# Nanobody mutations at a strand edge and apolar patch of a DUF4156 protein

A site that combines an exposed strand edge with an apolar patch poses a double chemical problem: a binder must satisfy backbone hydrogen-bonding groups while fitting its side chains against the neighbouring surface. The target here, a DUF4156 domain-containing protein from unclassified Betaproteobacteria, presents such a site to a nanobody (VHH). All structures are modelled, and each binding outcome is predicted from the computed interface rather than measured.

Target sequence: MYKVIPAVCLLLLSACAEPARTADSVRITFRSPGEFCEGTGRSIAIERYNMKSKGGALKEALERNNGVPVIDAITRAVYGSESKSETQAAAVGTKACLNYFRGR

Starting nanobody: QVQLVESGGGSVQAGGSLRLSCAASGSFLADALMGWYRQAPGKQRELVAAITYQGNTDYADFVKGRFTISRDNAKNTVYLQMNSLKPEDTAVYYCKATMLRIGGPLEIYIYWGQGTQVTVSS

The predicted pose of the binder on its target:
């Protein structure tokens, strides 16, 4: 449905969104945790790597996650890694995402 | 379906206290993250405090120990105790819940309450 509004924009407080709607609920569905982790989750990991690389603090990144626990897990993994590229950060974040769901 | 209803807002003099409540209804939420956000006129909405079901808390830096988030899981209610209030705390305060459901599909829900006004006079 939303090629123009990717799930990453709906899940994060990002520049893709119009000023946040205050009363609206958001529901986003993925066919599986794996689909999320290897798509949207991977994209989020890259965004968090780029924030970290520009000196962004972990707390600021976590505030953008809209309280979605798996996105917090991705963010903490990327910030705690010694990744030196988007590709390495994506791998770190995707792994953290998949591990989040294995206990669930 | 979850509905969030905030209460406890109002007007108070600087230095005073207020306690906000957020009652959640519906089939809720052992794994939900609950939080309070605020929005002053002309400003972006910002996190104030968040709490997990297990009771782990996180606070915005501007809170500086003045506010305490807590939850009563038996009542599906989250509280924000606000002490030492300052005029800059004047804002609409919103409750937020985030929930994941896993049943083959992964479903991510983000719910907002309608907000409660807090006004702190000099």
């Amino acid at each position: 449905m939303y090629k123009v509004i990717p799930a990453v924009c709906l899940l994060l407080l990002s520049a893709c969104a119009e000023p946040a709607r205050t009363a609206d609920s958001v529901r986003i569905t993925f066919r599986s945790p794996g689909e999320f982790c290897e798509g949207t989750g991977r994209s989020i990991a890259i965004e968090r790597y780029n924030m970290k690389s520009k000196g962004g603090a972990l707390k600021e990144a976590l505030e953008r996650n809209n309280g979605v626990p798996v996105i917090d897990a991705i963010t903490r993994a990327v910030y705690g890694s010694e990744s030196k590229s988007e590709t390495q950060a994506a791998a770190v974040g995707t792994k953290a995402c998949l591990n989040y769901f294995r206990g669930r | 379906q979850v509905q969030l209803v905030e209460s406890g807002g109002g007007s108070v003099q600087a230095g005073g206290s207020l306690r906000l409540s957020c009652a959640a209804s519906g089939s809720f939420l052992a794994d939900a993250l609950m939080g309070w956000y605020r929005q002053a006129p002309g400003k972006q909405r910002e996190l104030v405090a968040a709490i997990t079901y297990q009771g782990n808390t996180d606070y915005a830096d501007f809170v500086k120990g003045r506010f305490t988030i807590s939850r009563d899981n038996a009542k599906n209610t989250v509280y924000l105790q606000m002490n030492s209030l300052k005029p800059e705390d004047t804002a609409v305060y919103y409750c937020k819940a985030t929930m994941l459901r896993i049943g083959g599909p992964l479903e991510i829900y983000i719910y907002w309450g309608q907000g409660t006004q807090v006004t702190v006079s000099s």

Numbering runs sequentially along each chain and follows no antibody scheme. Each design is built from, and compared with, the best one so far, called the working design.

At the start, CDR3 supplies most of the interface. The backbones of binder Leu106, Ile108 and Ile110 hydrogen-bond to those of target Phe30, Ile28 and Val26, respectively, while binder Leu100 rests against target Pro69, Val70 and Phe101.

## The apolar patch and its adjoining loop

The design with L33D, L100I and P105L ranks about the same as the start and is not kept. Binder Ile100 retains target Pro69 but exchanges Val70 and Phe101 for target Tyr100 and Arg104. In CDR1, Asp33 gives up the leucine's packing on target Gly67 and only grazes Pro69. Binder Leu105 lies against target Thr29 and Arg31, which the proline hardly reaches, so gains and losses may cancel.

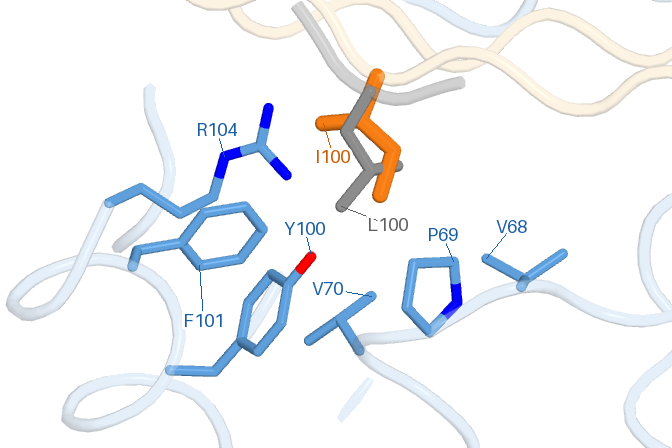
L100I beside target Pro69, Val70, Tyr100 and Phe101, with the old side chain in gray, the new one in orange and target residues in blue. Here and below, any dashes link polar atoms that lie close in one sampled model; the text counts only contacts that most of the models share.

Combining F28W, L33T, T98V and P105L leaves computed binding essentially unchanged, and the start remains the working design. Binder Val98 replaces the threonine hydroxyl with a methyl group and still covers target Gly67 and Val68, while Leu105 again reaches target Thr29 and Arg31. The smaller binder Thr33 only brushes the Gly67 loop, and binder Leu100 loses target Pro69. Neither aromatic residue at binder position 28 engages the target steadily.

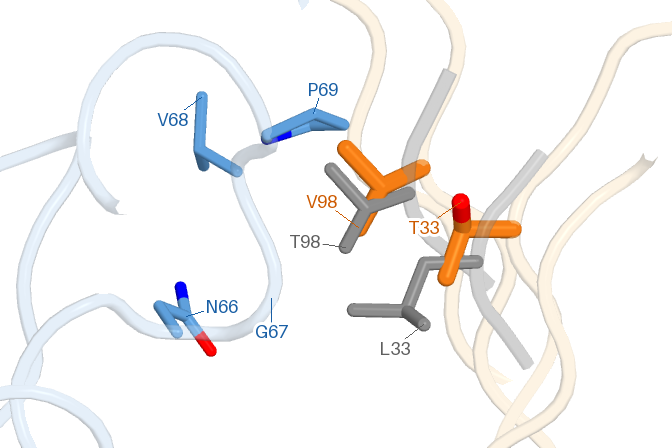
T98V and L33T near target Asn66, Gly67, Val68 and Pro69.

With L100M, L106E, Y109F and Y111R, the nanobody is predicted to bind far worse. It cannot be placed reliably, so only the old contacts offer clues. Binder Leu106 ordinarily sits among target Phe30, Pro33, Phe36 and Phe101, where a glutamate would probably shed water without finding a compensating charge. The flexible methionine on the apolar patch and the loss of binder tyrosines near target Arg27 and Ser25 may also contribute.

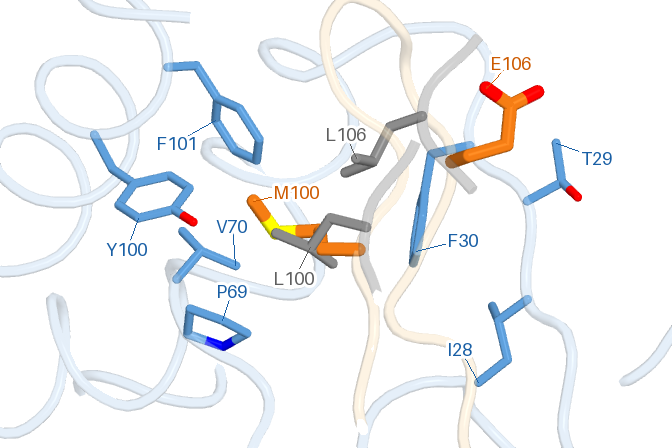
L100M and L106E laid onto the earlier design's pose, with target Phe30, Pro69, Val70 and Phe101.

The mutations T98S, L100N, I110L and Y111F are expected to reduce affinity sharply. No dependable binding geometry emerges. Binder Ser98 and Asn100 offer less apolar surface to the target stretch from Gly67 to Val70, a plausible cost. Binder Leu110 also moves the branch point of a side chain that rests on target Val26, whereas Y111F alters a residue with only a glancing contact.

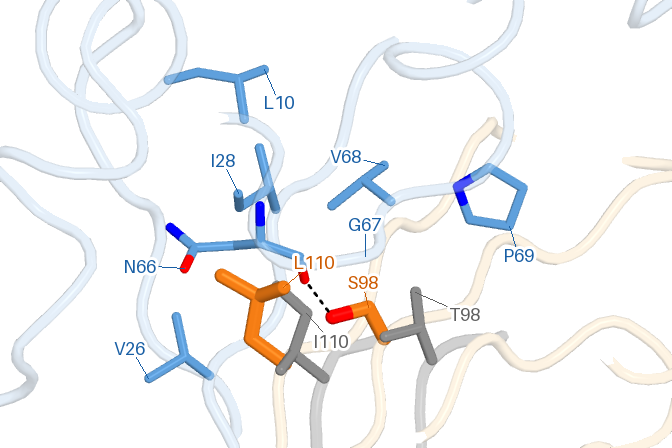
I110L and T98S with target Val26, Ile28, Gly67 and Val68.

Introducing Y59T, T98K and L100G sends computed binding down steeply and leaves the complex uncertain. Glycine removes the side chain that covers target Pro69, Val70 and Phe101, and lysine brings a long, charged group to target Gly67 and Val68. Binder Tyr59 has no stable contact in the working design, which makes the CDR3 mutations the likelier causes.

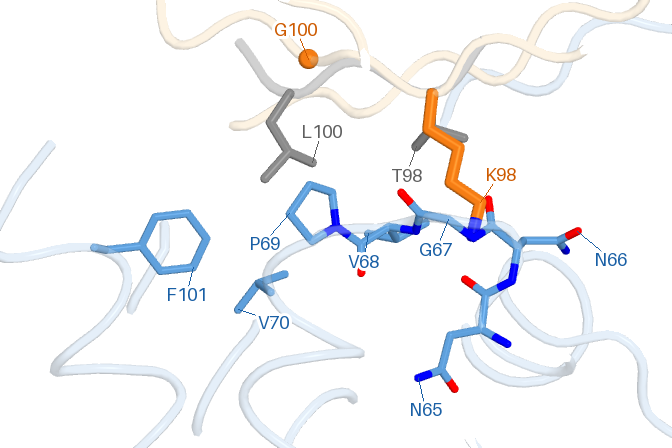
T98K and L100G laid onto the earlier design's pose, with target Gly67, Val68, Pro69, Val70 and Phe101.

The design carrying T98V, I102V and P105L is predicted to bind better and becomes the working design. Binder Val98 keeps target Gly67 and Val68, now with a wholly apolar side chain. Binder Val102, although shorter than isoleucine, retains target Phe101 and adds Pro33, and binder Leu105 settles against target Thr29 and Arg31. Framework Trp112 also gains a hydrogen bond to the backbone of target Thr22. A closer apolar fit is a reasonable explanation, but no mutation is isolated, and T98V with P105L brings no net gain alongside F28W and L33T.

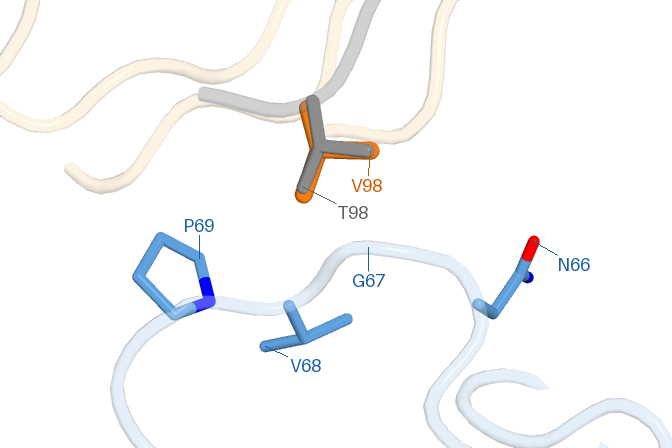
T98V beside target Asn66, Gly67, Val68 and Pro69.

## The strand edge and the phenylalanine cluster

Adding L29F, L100I and E107D gives a design that ranks lower and is set aside. Binder Ile100 contacts target Tyr100 in place of Pro69, Val70 and Phe101. Binder Asp107 preserves the salt bridge to target Arg27 and adds a hydrogen bond to Thr29, while binder Phe29 makes no lasting contact. Elsewhere, binder Trp112 gains a backbone hydrogen bond with target Asp24, but binder Arg45, Val102 and Ile110 lose target Ala23, Pro33 and Leu11, respectively. The lost packing appears to outweigh the new polar contacts.

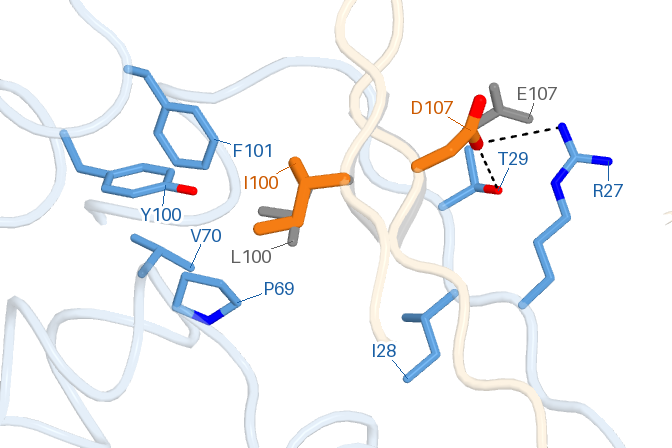
L100I and E107D with target Arg27, Thr29, Pro69, Tyr100 and Phe101.

Together, D31W, L100N, L106F and E107Q are predicted to be severely damaging. The model gives no trustworthy placement. In the working design, binder Asp31 hydrogen-bonds to target Tyr100 and forms a salt bridge with target Arg104, and binder Glu107 pairs with target Arg27. The mutations remove both charges, put a polar amide on the apolar patch and may crowd the target's phenylalanines with another ring. Any of these could account for the decline.

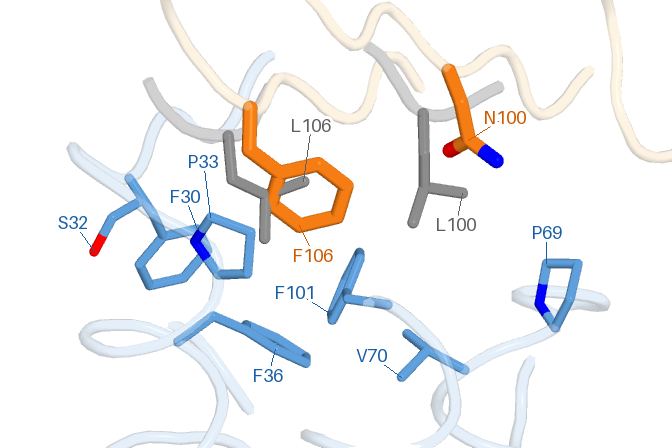
L106F and L100N with target Phe30, Pro33, Phe36, Val70 and Phe101.

The combination of K96H, L100K, L106M and E107F ranks far lower, with no well-defined complex. Binder Phe107 cannot form the salt bridge to target Arg27, and His96 may fall short of target Asn66, the lysine's hydrogen-bond partner. Binder Lys100 would place a charge beside target Val70 and Phe101. Methionine keeps binder position 106 apolar, but its own effect cannot be separated from the rest.

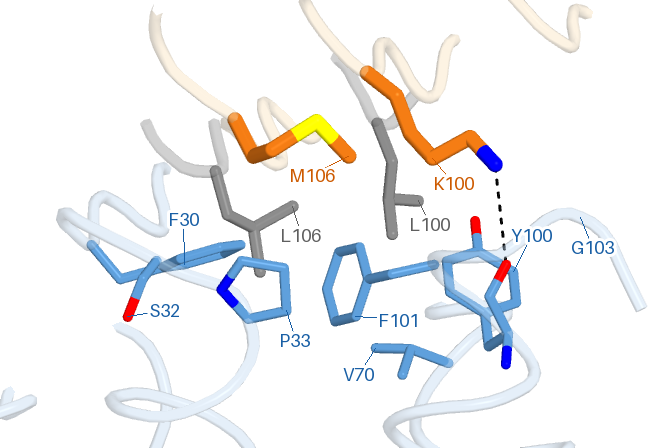
L106M and L100K with target Phe30, Pro33, Val70 and Phe101.

For D31E, L33I, L106N and I108V, computed binding goes down heavily, and the new contacts cannot be assigned. Asparagine at binder position 106 is probably a poor match for the phenylalanine cluster, and Val108 shortens the side chain that reaches target Leu11 and Phe36. The CDR1 mutations conserve chemistry but could disturb the fit at target Arg104 and Gly67.

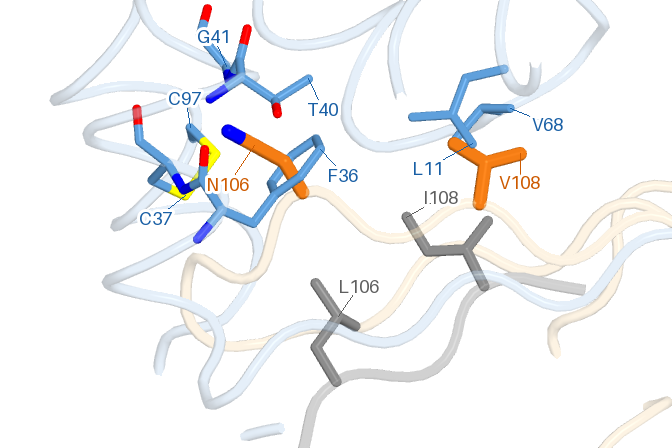
L106N and I108V laid onto the earlier design's pose, with target Leu11, Phe36 and Val68.

A design with G104L, I108K, Y109W and Y111I is predicted to bind much worse. Its position on the target is unresolved. The clearest chemical mismatch is binder Lys108, which would carry a charge toward target Leu11 and Phe36. Replacing binder Gly104 may also restrict the CDR3 backbone, and the mutations at 109 and 111 reshape side chains that lie along target Ser25 to Arg27.

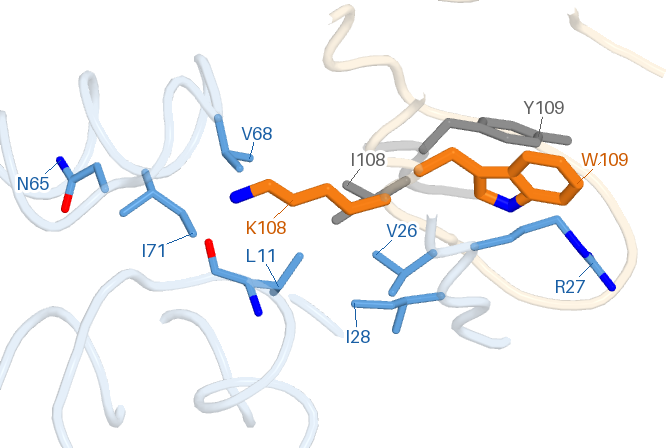
I108K and Y109W laid onto the earlier design's pose, with target Leu11, Val26, Arg27 and Ile28.

## The rim of the interface

The mutations L33D, Y53S, L100I and Y109F are expected to enhance affinity, and all are carried forward. Binder Ile100 now holds target Pro69 and Val70 and trades Phe101 for target Tyr100. Binder Phe109 lies against target Arg27 as tyrosine does, suggesting that this contact needs only the ring. Binder Asp33 loosens the contact with target Gly67, and position 53 has no steady partner before or after.

Away from the mutated sites, binder Asp58 gains a salt bridge to target Lys59, and binder Tyr59 gains a backbone hydrogen bond to the same lysine. Binder Val98 loses target Gly67, and Leu105 loses target Thr29. The new polar contacts may explain the improvement. Isoleucine at position 100 now appears in unchanged, lower and higher rankings, so it cannot take the credit alone.

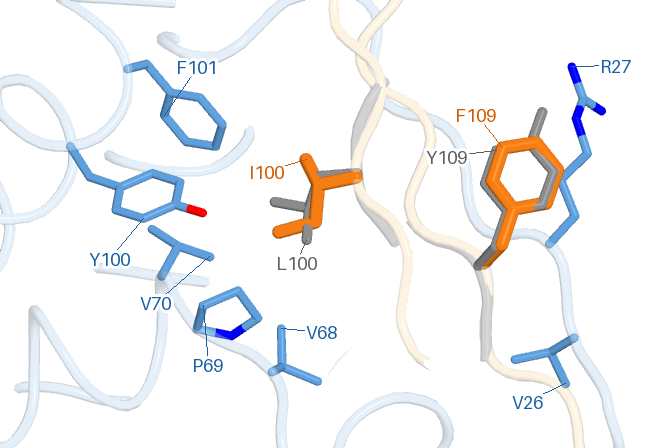
L100I and Y109F with target Arg27, Pro69, Val70 and Tyr100.

As a group, G104A, L105V, E107S and F109Y are predicted to be tolerated without a clear gain, so the working design stands. Binder Ser107 replaces the salt bridge to target Arg27 with a hydrogen bond, and Tyr109 keeps a ring against that arginine. Binder Val105 retains only a light touch on target Arg31, which Ala104 skims much as glycine does. This side of the interface seems to accept modest changes.

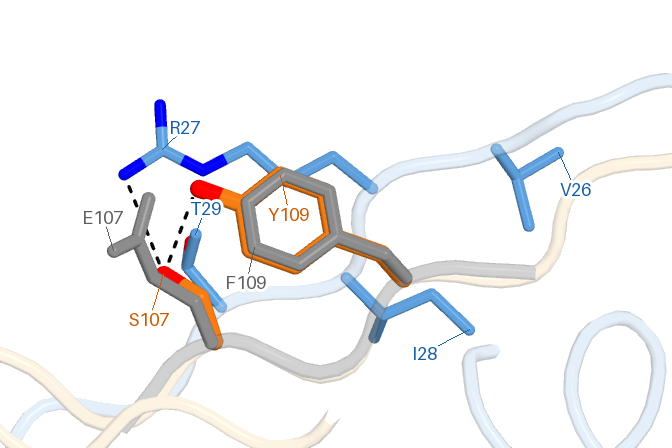
E107S and F109Y along target Val26, Arg27, Ile28 and Thr29.

With L29F and M99W, computed binding goes up, and both mutations enter the working design. Neither position touches the target consistently, before or after, so direct contacts do not explain the result. Binder Val98 regains target Gly67 and Leu106 adds target Ser32, which could reflect a small adjustment of the loops. L29F also occurs in an earlier, lower-ranking design, and neither mutation is tested alone.

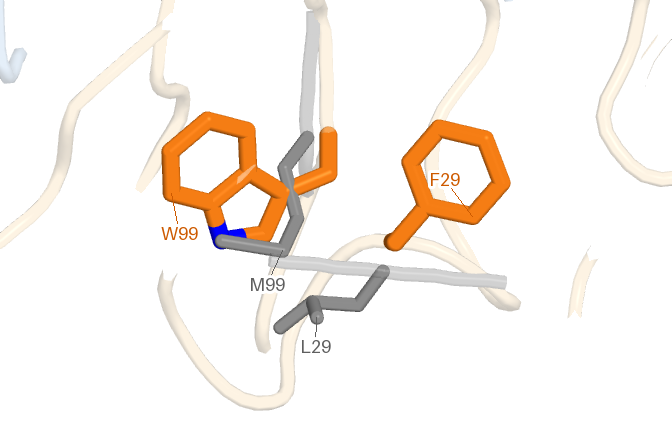
L29F and M99W, with no target residue close enough to be drawn.

## The aliphatic face of the CDR3 strand

The design with D33M, L106F and I108L ranks far lower and is not retained. It lacks a reliable bound arrangement, although every new side chain is hydrophobic. Phenylalanine may be too bulky where binder Leu106 fits among target Phe30, Phe36 and Phe101, and Leu108 changes the branching presented to target Leu11 and Phe36. Shape therefore seems to matter along with hydrophobicity, though an effect of binder Met33 cannot be excluded.

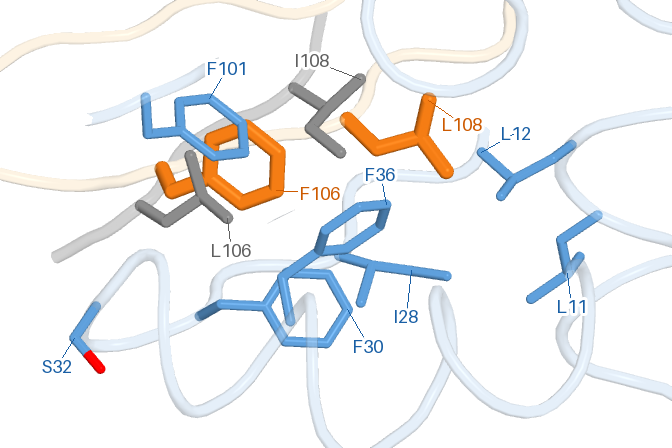
L106F and I108L with target Leu11, Phe30, Phe36 and Phe101.

The set I100L, V102A, I110T and Y111F is expected to reduce affinity greatly, and the working design is unchanged. The resulting geometry is too uncertain to read. Leucine at binder position 100 supports the earlier working designs, so the other mutations are more suspect. Binder Ala102 offers little surface to target Pro33 and Phe101, and Thr110 puts a hydroxyl where isoleucine meets target Leu11, Val26 and Val68. Y111F alters the ring resting on target Ser25.

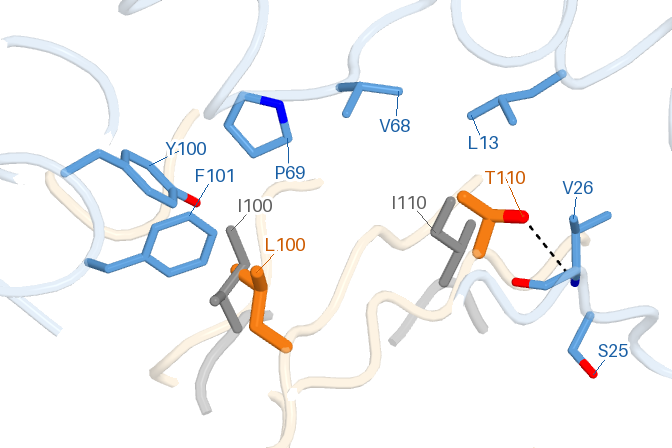
I110T and I100L with target Val26, Val68, Pro69 and Phe101.

## The assembled interface

The best design overall carries L29F, L33D, Y53S, T98V, M99W, L100I, I102V, P105L and Y109F. It is predicted to bind far better than the start, and its interface is modelled with confidence.

Final nanobody: QVQLVESGGGSVQAGGSLRLSCAASGSFFADADMGWYRQAPGKQRELVAAITSQGNTDYADFVKGRFTISRDNAKNTVYLQMNSLKPEDTAVYYCKAVWIRVGGLLEIFIYWGQGTQVTVSS

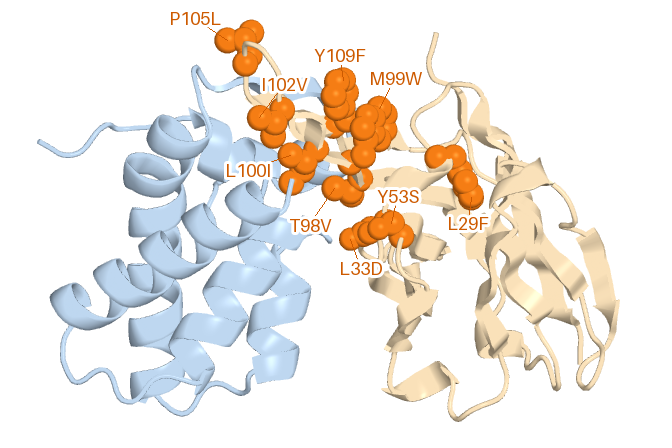
The whole final complex, with the target in pale blue, the binder in pale orange and side chains that differ from the start as orange spheres.

The predictions favor a CDR3 that pairs its backbone with target Val26, Ile28 and Phe30 and covers the adjacent surface with branched aliphatic side chains. Binder Leu106 occupies the phenylalanine cluster, Ile108 meets target Leu11 and Phe36, and Ile110 spans target Leu11, Val26 and Val68. Binder Val98, Val102 and an isoleucine or leucine at position 100 extend this cover over target Gly67 to Val70, Pro33 and Phe101.

Around that core, the favored design places binder Lys96 at target Asn66, Asp61 at target Lys59, and Tyr111 and Trp112 along target Ala23 to Ser25. Target Arg27 accepts glutamate or serine at binder position 107 and either phenylalanine or tyrosine at 109.

The predictions disfavor charged or polar residues at binder positions 100, 106, 108 and 110, as well as glycine at 100. Even conservative replacements of binder Leu106, Ile108, Ile110 or Tyr111 appear only in designs that rank far lower. Those mutations always come with others, so their individual costs are unknown, but keeping these residues is the best-supported choice.